Side-chain swaps in an antibody Fv directed at a Lar family restriction alleviation protein

The target is a restriction alleviation protein of the Lar family, or possibly one domain of it: MTDEKAIEKMVYDQQQGWPLCPRCGERMPDKLTHGALSRHAKGVYICEACGTDEALRDWAGNVKPLSDWVLVRVYNGDLRR

The starting binder is an antibody Fv with a heavy chain (HC) and a light chain (LC): VH: QVQLQESGPGLVKPSETLSLTCTVSGFSVTEYDVHWVRQAPGKGLEWLGVIHKNGSKEYNTPFTSRLTISVDTSKNQFSLKLSSVTAADTAVYYCARADKMTLDHWGQGTLVTVSS VL: EIVLTQSPDFQSVTPKEKVTITCRASQSILQGLHWYQQKPDQSPKLLIKHVSELASGIPSRFSGSGSGTDFTLTINSLEAEDAATYYCQQFLDSLWTFGQGTKLEIK

Co-folded model of the target and the binder:
């Protein structure tokens, strides 16, 4: 699926109460807005650790592609671990 | 205090429609997803489907043609209808509330026997 | 469909012993696994959420671990009231599934 469709689906799933960080699969805070807002998936919240990693990768010029995000891999049926 | 309670006829004839009600209290029907799960005597748990707080529904694959889940917000009630039942549909039926994909409160269950 | 396979199906155990129950997923489910306890003639009860987080009111003798495809429920010192059937459940796919159950009985 395209990045745009994946983002739309991630936003929808978080509205339905999806409890895992879409980027790393770790537990999100109970209140979604206590996580970090992703710089690369508009409207999607990620955990604090992933928010920090996004900032570091942006600074280093090494953006993690959406296809490597855990929940996007689940959407594509490509999760191996 | 969150409570869910299933009710309906205990006996349904083959080929007819099983119809159940889940009456809830302690939460608004628009705040949480509600799932239906059944358990045949001596068997494990089988997920039937969900009605989401936004009104959308999902059904387990074997039941997509026979199952209807709905909500009546004025009565704080969820409903399940399963058409064309057979003896294989004999089970205890549960409704359960979901919070963040976790079934945190369950009804007591109601036994439905399909028998002529 | 994600299939969850529990082991063992049945175990007869002595009080105060350590009990281990496993749940294996047919594909990775990340940390998307819960455990439920069902005592005889009762509804299922949430026991452990998100692999390892005890539900409210659950004694500390219960613990959970695992990730990916292999998960474990442990009861460190079995009590008589722990005689029940235990189910794992995944939510990563929109079609939720339960394991087939593990029944514990007291010797």
């Amino acid at each position: 699926m395209t990045d745009e469709k994946a983002i739309e689906k991630m936003v929808y799933d978080q509205q339905q109460g999806w409890p895992l960080c879409p980027r790393c699969g770790e537990r999100m805070p109970d209140k979604l807005t206590h996580g970090a807002l992703s710089r690369h998936a508009k409207g999607v919240y990620i955990c604090e650790a992933c928010g920090t990693d996004e900032a570091l990768r942006d600074w280093a010029g090494n953006v993690k592609p959406l296809s490597d995000w855990v929940l996007v891999r689940v959407y594509n049926g490509d999760l191996r671990r | 205090q969150v409570q869910l309670q299933e009710s309906g006829p205990g006996l349904v004839k083959p080929s007819e429609t099983l119809s159940l009600t889940c009456t809830v209290s302690g939460f608004s029907v628009t705040e949480y997803d509600v799932h239906w799960v059944r358990q045949a005597p001596g068997k494990g748990l089988e997920w039937l489907g969900v009605i989401h707080k936004n009104g959308s529904k999902e059904y387990n694959t074997p039941f997509t043609s026979r199952l209807t889940i709905s909500v009546d917000t004025s009565k704080n009630q969820f409903s399940l209808k399963l058409s064309s039942v057979t003896a294989a549909d004999t089970a205890v039926y549960y409704c359960a509330r979901a919070d963040k994909m976790t079934l945190d409160h369950w009804g007591q269950g109601t036994l439905v026997t399909v028998s002529s | 469909e994600i299939v969850l396979t529990q082991s063992p199906d049945f175990q007869s155990v002595t009080p105060k012993e350590k009990v281990t129950i496993t749940c294996r997923a047919s594909q990775s489910i990340l940390q998307g696994l819960h455990w439920y306890q069902q005592k005889p003639d009762q509804s299922p009860k949430l026991l452990i959420k998100h692999v390892s987080e005890l539900a409210s009111g659950i004694p500390s003798r219960f613990s959970g671990s695992g990730s990916g495809t292999d998960f474990t429920l442990t009861i460190n010192s079995l009590e008589a009231e722990d005689a029940a059937t235990y189910y794992c459940q995944q939510f990563l796919d929109s079609l939720w599934t339960f394991g087939q159950g593990t029944k514990l009985e007291i010797k």

The site comprises target residues Y12, D13, Q16, V70, L71 and V74 in helices, and G17, W18, P19, L20, G25, R27 and L79 in loops. Binder residues carry the prefix HC or LC, and numbering runs sequentially along each chain instead of following an antibody scheme. Every structure here is predicted and every binding outcome is inferred from those predictions, with nothing measured.

At the start, HC N54 and HC S56 hydrogen-bond to target Y12, HC K100 bonds to the backbone of target D30, and HC M101 lies against target G17, W18 and P19. LC Q31 hydrogen-bonds to target E26, LC E53 forms a salt bridge with target R27, and LC H50 rests on target P19 and R27. Nonpolar parts of the target meet LC S28 (at L79), LC L30 (V70 and L79), LC F91 (P19 and L20) and LC L92 (W18 and V74). This design is the first running best.

1. When HC K57->T, HC K100->R and LC D93->L are introduced together, predicted binding holds steady. HC 57 has no lasting target contact in either form. The arginine at HC 100 gives up the bond to target D30 and only grazes Q16 and G17, while the leucine at LC 93 finds new packing against target V74. Gain and loss may cancel, and the running best is unchanged.

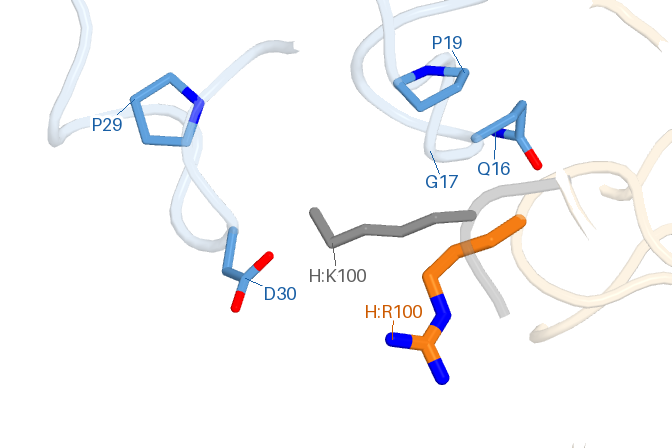
HC K100->R near target Q16, G17 and D30, with the old side chain in gray, the new one in orange and target residues in blue. Throughout, dashed lines are the polar contacts of just the one model drawn; the description keeps to bonds found in a majority of the models.

2. With HC K53->I, HC N54->D and LC Q31->A, the direction of predicted binding is downward. Beforehand, HC K53 brushes target Q15 and Q16, HC N54 bonds to target Y12, and LC Q31 to target E26. The mutant cannot be placed reliably on the target, so its contacts are unknown. Disturbed polar pairing is plausible, but no single swap can be blamed, and none is kept.

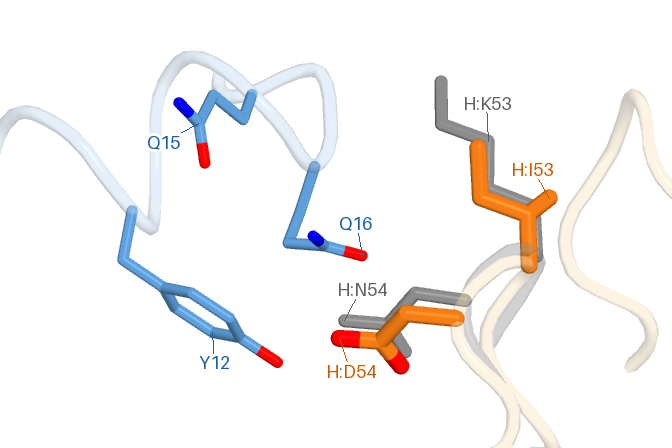
HC K53->I and HC N54->D beside target Y12, Q15 and Q16, with the mutant laid onto the earlier design's pose.

3. The HC N54->R mutant registers as flat in predicted affinity. This CDR-H2 position trades its hydrogen bond to target Y12 for a bond and packing with target Q15. The longer side chain appears to find a partner of similar value, and the asparagine stays.

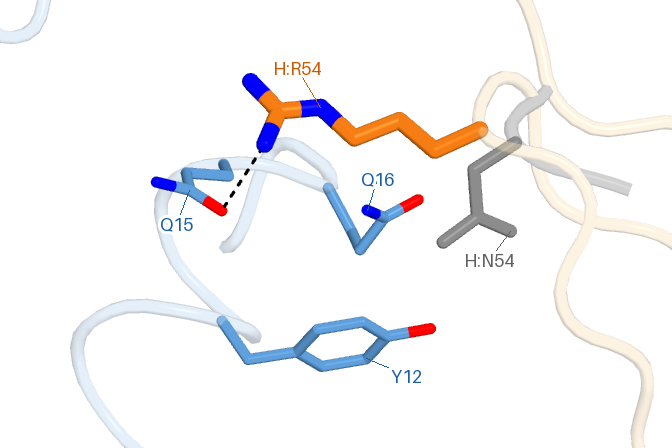
HC N54->R with target Y12, Q15 and Q16.

4. The effect of LC E53->Y on modelled binding is negative. The glutamate in CDR-L2 pairs with target R27, whereas the mutant yields no dependable binding geometry. Tyrosine offers no negative charge to the arginine, which probably explains the decline. The glutamate is retained.

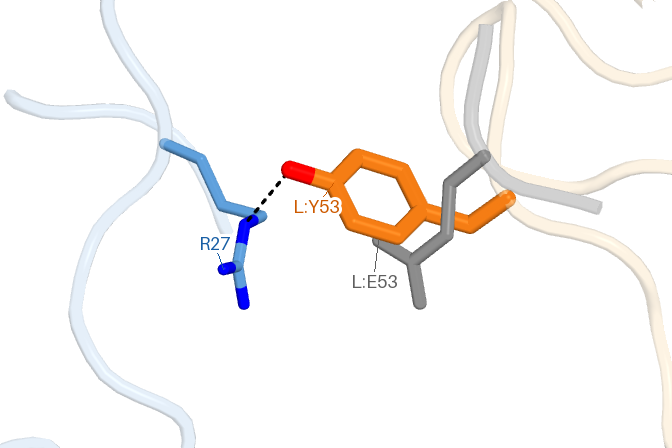
LC E53->Y with target R27.

5. For HC A98->L, predicted affinity is greatly improved. The alanine in CDR-H3 makes no stable target contact, and even the leucine only skims target Q16. More happens around it: HC D33 gains hydrogen bonds to target Y12 and Q16, and HC K53 settles against Y12. Meanwhile HC K100 releases target D30, and LC L30 leaves target V70 and L79. The added nonpolar bulk may therefore act indirectly, seating the HC loops around target Y12 and Q16. This mutant becomes the running best.

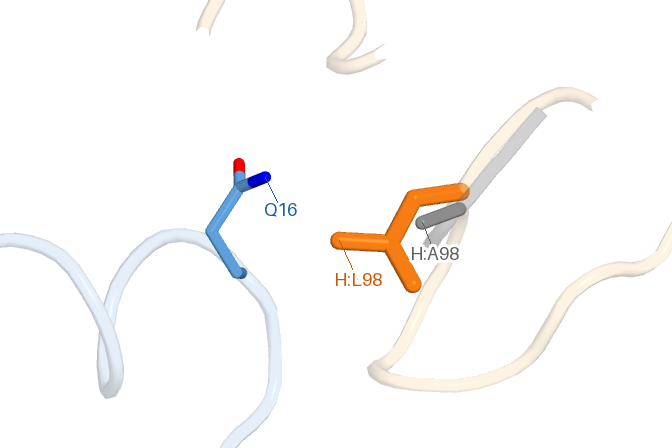
HC A98->L beside target Q16, with the old binder laid onto the new pose.

6. When HC K53->Q, HC L98->W and LC E53->N enter the running best, predicted binding declines sharply. HC 53 loses its backbone hydrogen bond and packing with target Y12 and its bond to Q16. LC 53 loses the salt bridge to target R27, and the tryptophan makes only glancing contact with target Y12 and Q16. The pose shifts, bringing LC L30 onto target W18, V70 and V74 while breaking the bonds from HC D33 and HC K100 to target Q16 and parting LC Q27 from target L79. The new packing apparently cannot repay these losses. The swaps cannot be judged separately, and all are dropped.

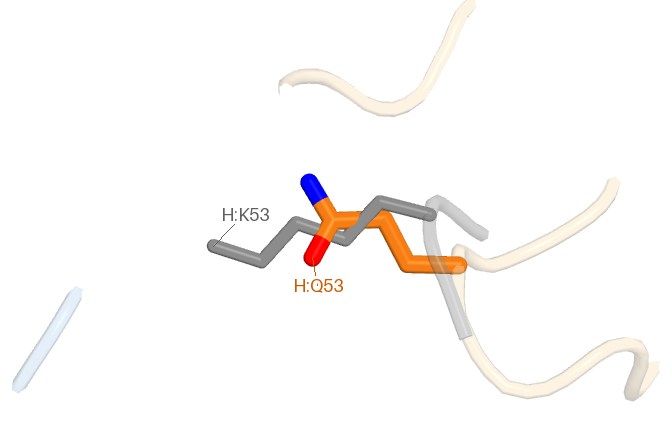
HC K53->Q, with the old binder laid onto the new pose and no target residue near enough to be drawn.

7. With LC F91->I, predicted binding moves downward. The phenylalanine in CDR-L3 covers target W18 and P19, but isoleucine reaches only W18. The binder shifts, adding packing between HC M101 and target D13, LC S28 and target L79, and LC L30 and target W18. However, HC D33 and HC K100 lose their bonds to target Q16, and HC K53 no longer packs against target Y12. An aromatic face suits a proline ring and may help fix the whole pose, and the phenylalanine remains.

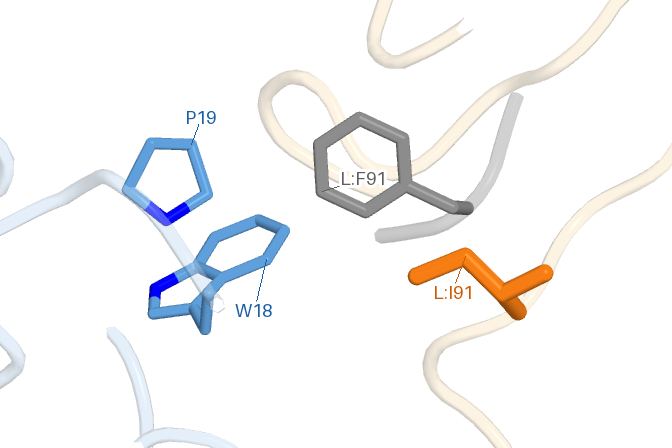
LC F91->I with target W18 and P19.

8. The HC L98->T mutant registers a steep fall in predicted affinity. The light touch on target Q16 disappears, as does the main-chain hydrogen bond between HC M101 and that residue, although HC K53 gains packing with target Q16 and HC K100 with target G17. A shorter, more polar side chain probably supports CDR-H3 less well. Leucine stays.

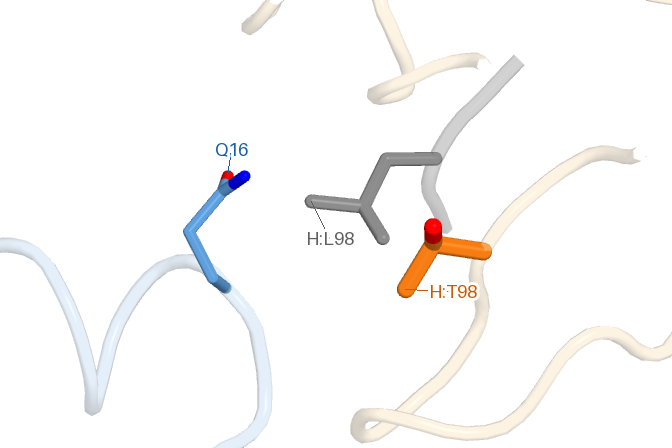
HC L98->T with target Q16.

9. The effect of HC D33->N on computed binding is negative. The aspartate in CDR-H1 hydrogen-bonds to target Y12 and Q16, while the asparagine merely grazes Y12. LC Q27 also loses its packing with target L79. Since the side chains are nearly the same size, the carboxylate's strength as a hydrogen-bond acceptor is the likely difference. The swap is not kept.

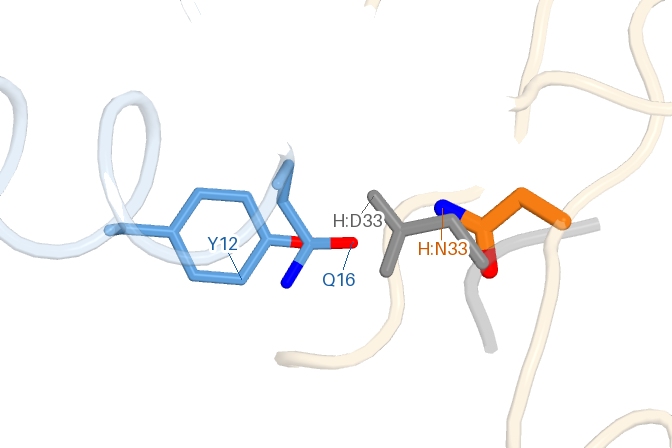
HC D33->N with target Y12 and Q16.

10. For HC K53->S, predicted affinity is worsened. The backbone hydrogen bond to target Y12 survives, but the packing on Y12 and the bond to target Q16 do not, and HC D33 also lets go of Q16. Serine seems too short to replace lysine's long aliphatic stem and polar tip. The running best keeps its lysine.

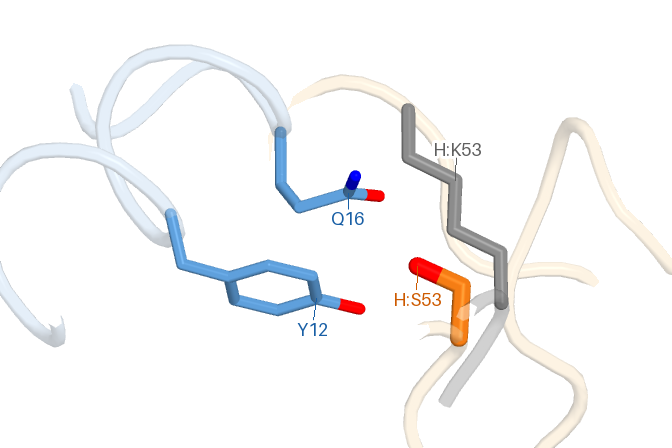
HC K53->S with target Y12 and Q16.

11. When LC L92->G is introduced, predicted binding declines steeply. The leucine in CDR-L3 lies against target W18 and V74, and without it no trustworthy pose emerges. Glycine presumably leaves this hydrophobic patch uncovered and may also loosen the loop. The mutant is set aside.

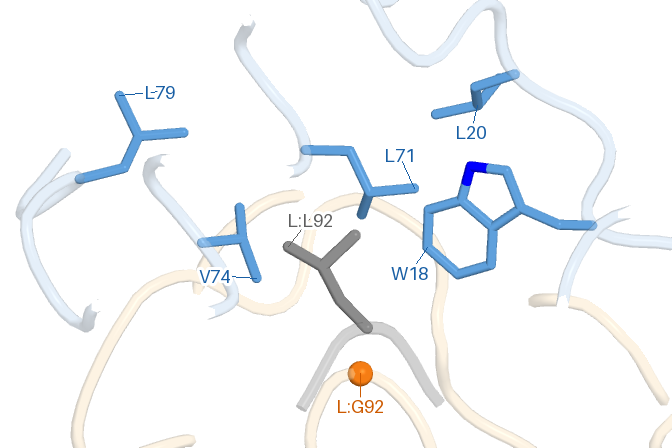
LC L92->G among target W18, L20, L71, V74 and L79.

12. With HC L98->N, the direction of modelled binding is downward. As with threonine, the position loses touch with target Q16, and the main-chain bond from HC M101 to Q16 is lost. New packing appears between HC K53 and target Q16, HC K100 and target G17, and LC L30 and target V70. Asparagine branches as leucine does, so the result suggests that nonpolar character matters along with shape. Leucine is again retained.

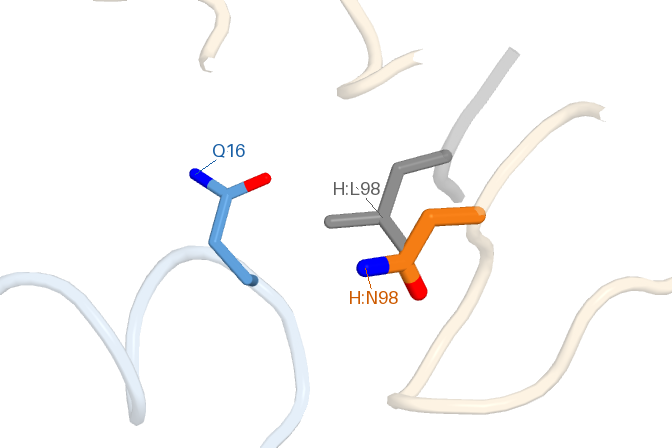
HC L98->N with target Q16.

13. The LC S52->D mutant registers a rise in predicted affinity. The serine has no persistent target contact, whereas the aspartate forms a salt bridge with target R27, next to LC E53. LC Q31 now bonds to and packs against the same arginine, and LC H50 gains a backbone hydrogen bond to it. A guanidinium group can serve several acceptors, and the extra charge probably holds it more firmly against the LC. This mutant becomes the running best.

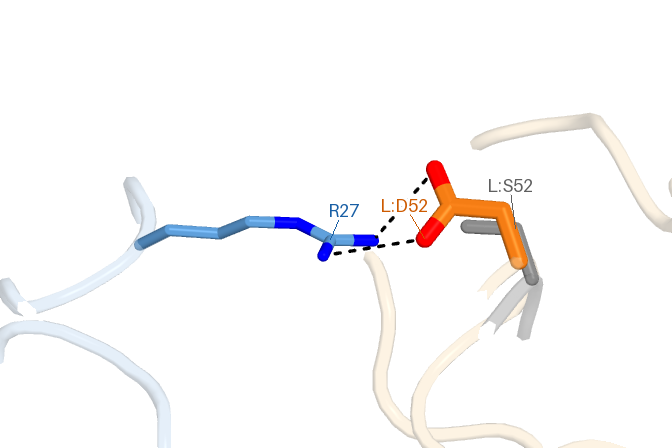
LC S52->D with target R27.

14. The joint effect of HC D33->I, LC H50->W and LC L92->Y on predicted binding is strongly negative. Each replaces an engaged residue: HC D33 at target Y12 and Q16, LC H50 at target P19 and R27, and LC L92 at target W18 and V74. The mutant's placement is too uncertain to assign contacts. Isoleucine cannot make the aspartate's hydrogen bonds, and the larger rings may crowd the interface, but their shares of the loss are unknown. None is carried forward.

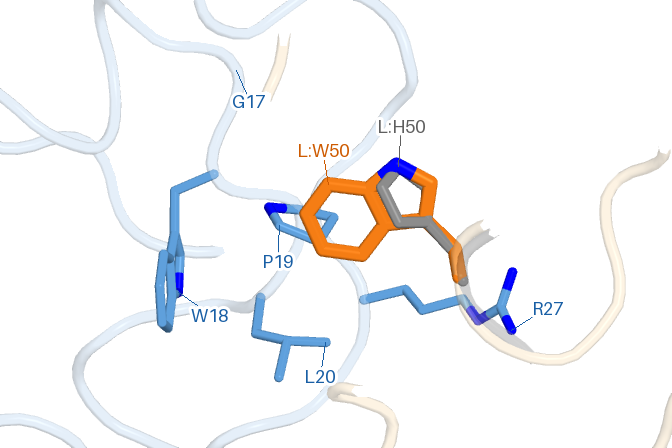
LC H50->W near target W18, P19 and R27, with the mutant laid onto the earlier design's pose.

15. For LC V51->I, expected affinity is worsened. Either side chain only brushes target R27, and the one visible loss is the packing of LC Q31 against that arginine. The extra carbon may nudge neighbouring residues, though the contacts explain little here. Valine stays.

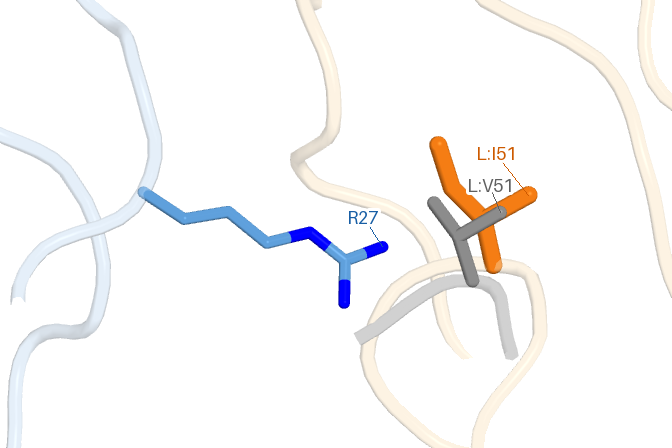
LC V51->I with target R27.

16. When LC I29->V, LC Q31->S and LC G32->A are introduced into CDR-L1, predicted binding improves greatly. LC 29 has no regular target contact before or after, and LC 32 grazes target L20 in both forms. LC 31 gives up its hydrogen bond and packing with target R27 for faint contact with L20 and R27. These contacts do not account for the gain. A better-fitting loop shape is possible, but no one swap can be credited. All three pass into the running best.

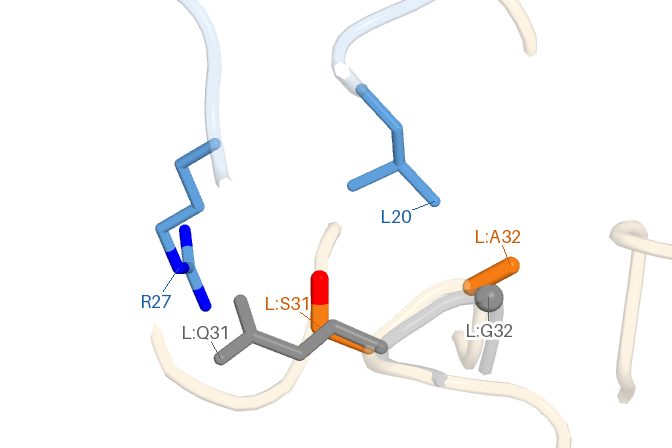
LC Q31->S and LC G32->A with target L20 and R27.

17. With HC N54->F, predicted binding shows no clear movement either way. The asparagine by now packs against target Y12, and phenylalanine does the same. Together with the earlier arginine mutant, this suggests a position that accepts quite different side chains without profiting from them. The running best stands.

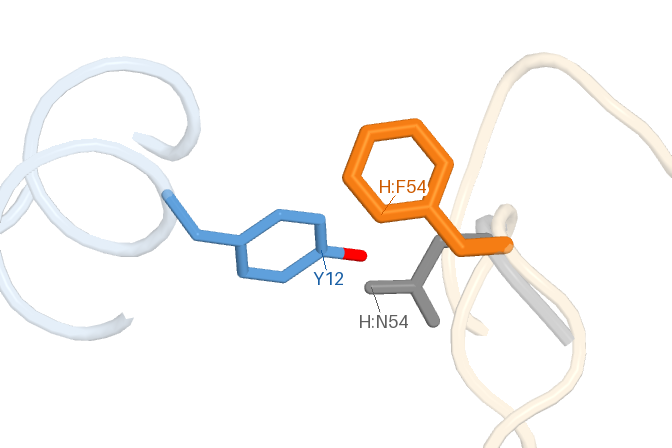
HC N54->F with target Y12.

18. The HC M101->F mutant registers as level in predicted affinity. Phenylalanine preserves the main-chain bond to target Q16 and the packing over Q16, G17 and W18, and extends to target D13. Either large hydrophobic side chain seems to cover this surface adequately, and methionine is kept.

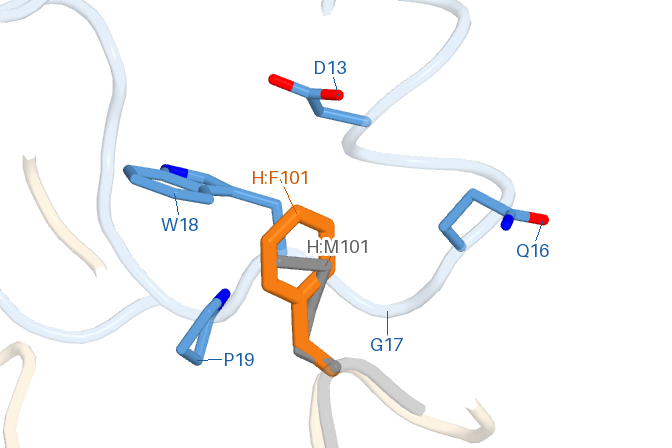
HC M101->F with target D13, Q16, G17, W18 and P19.

The overall best design is mutant 16, which carries HC A98->L, LC I29->V, LC Q31->S, LC G32->A and LC S52->D. It is predicted to bind far better than the starting design, and its interface is modelled with confidence.

Its sequence is: VH: QVQLQESGPGLVKPSETLSLTCTVSGFSVTEYDVHWVRQAPGKGLEWLGVIHKNGSKEYNTPFTSRLTISVDTSKNQFSLKLSSVTAADTAVYYCARLDKMTLDHWGQGTLVTVSS VL: EIVLTQSPDFQSVTPKEKVTITCRASQSVLSALHWYQQKPDQSPKLLIKHVDELASGIPSRFSGSGSGTDFTLTINSLEAEDAATYYCQQFLDSLWTFGQGTKLEIK

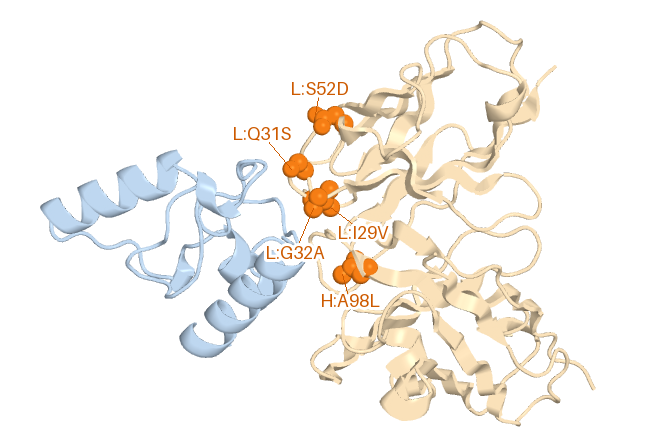
The whole final complex, with the target in pale blue, the binder in pale orange and the side chains that differ from the start as orange spheres.

The predictions favor a binder that engages three neighbouring features of this target. At target Y12 and Q16, they favor a carboxylate at HC 33 and a long lysine at HC 53, with HC H52 and HC N54 also lying against the tyrosine. The main chain of HC 100 and HC 101 bonds to that of target Q16, apparently helped by leucine at HC 98, which outperforms alanine, threonine and asparagine despite hardly touching the target.

Over target G17 to L20 and V74, the predictions favor hydrophobic cover: methionine or phenylalanine at HC 101, an aromatic ring at LC 91 and leucine at LC 92, with LC L30 resting on target L20. At target R27, they favor acidic side chains at both LC 52 and LC 53, alongside LC H50. In CDR-L1 they favor LC V29, S31 and A32 as a set.

The changes to avoid, on the same computed evidence, are removing the charge at HC 33 or LC 53, shortening HC 53 or LC 92, putting a small or polar residue at HC 98, and using isoleucine at LC 51 or LC 91. Extra bulk at HC 54 or HC 101 is tolerated but brings no predicted gain.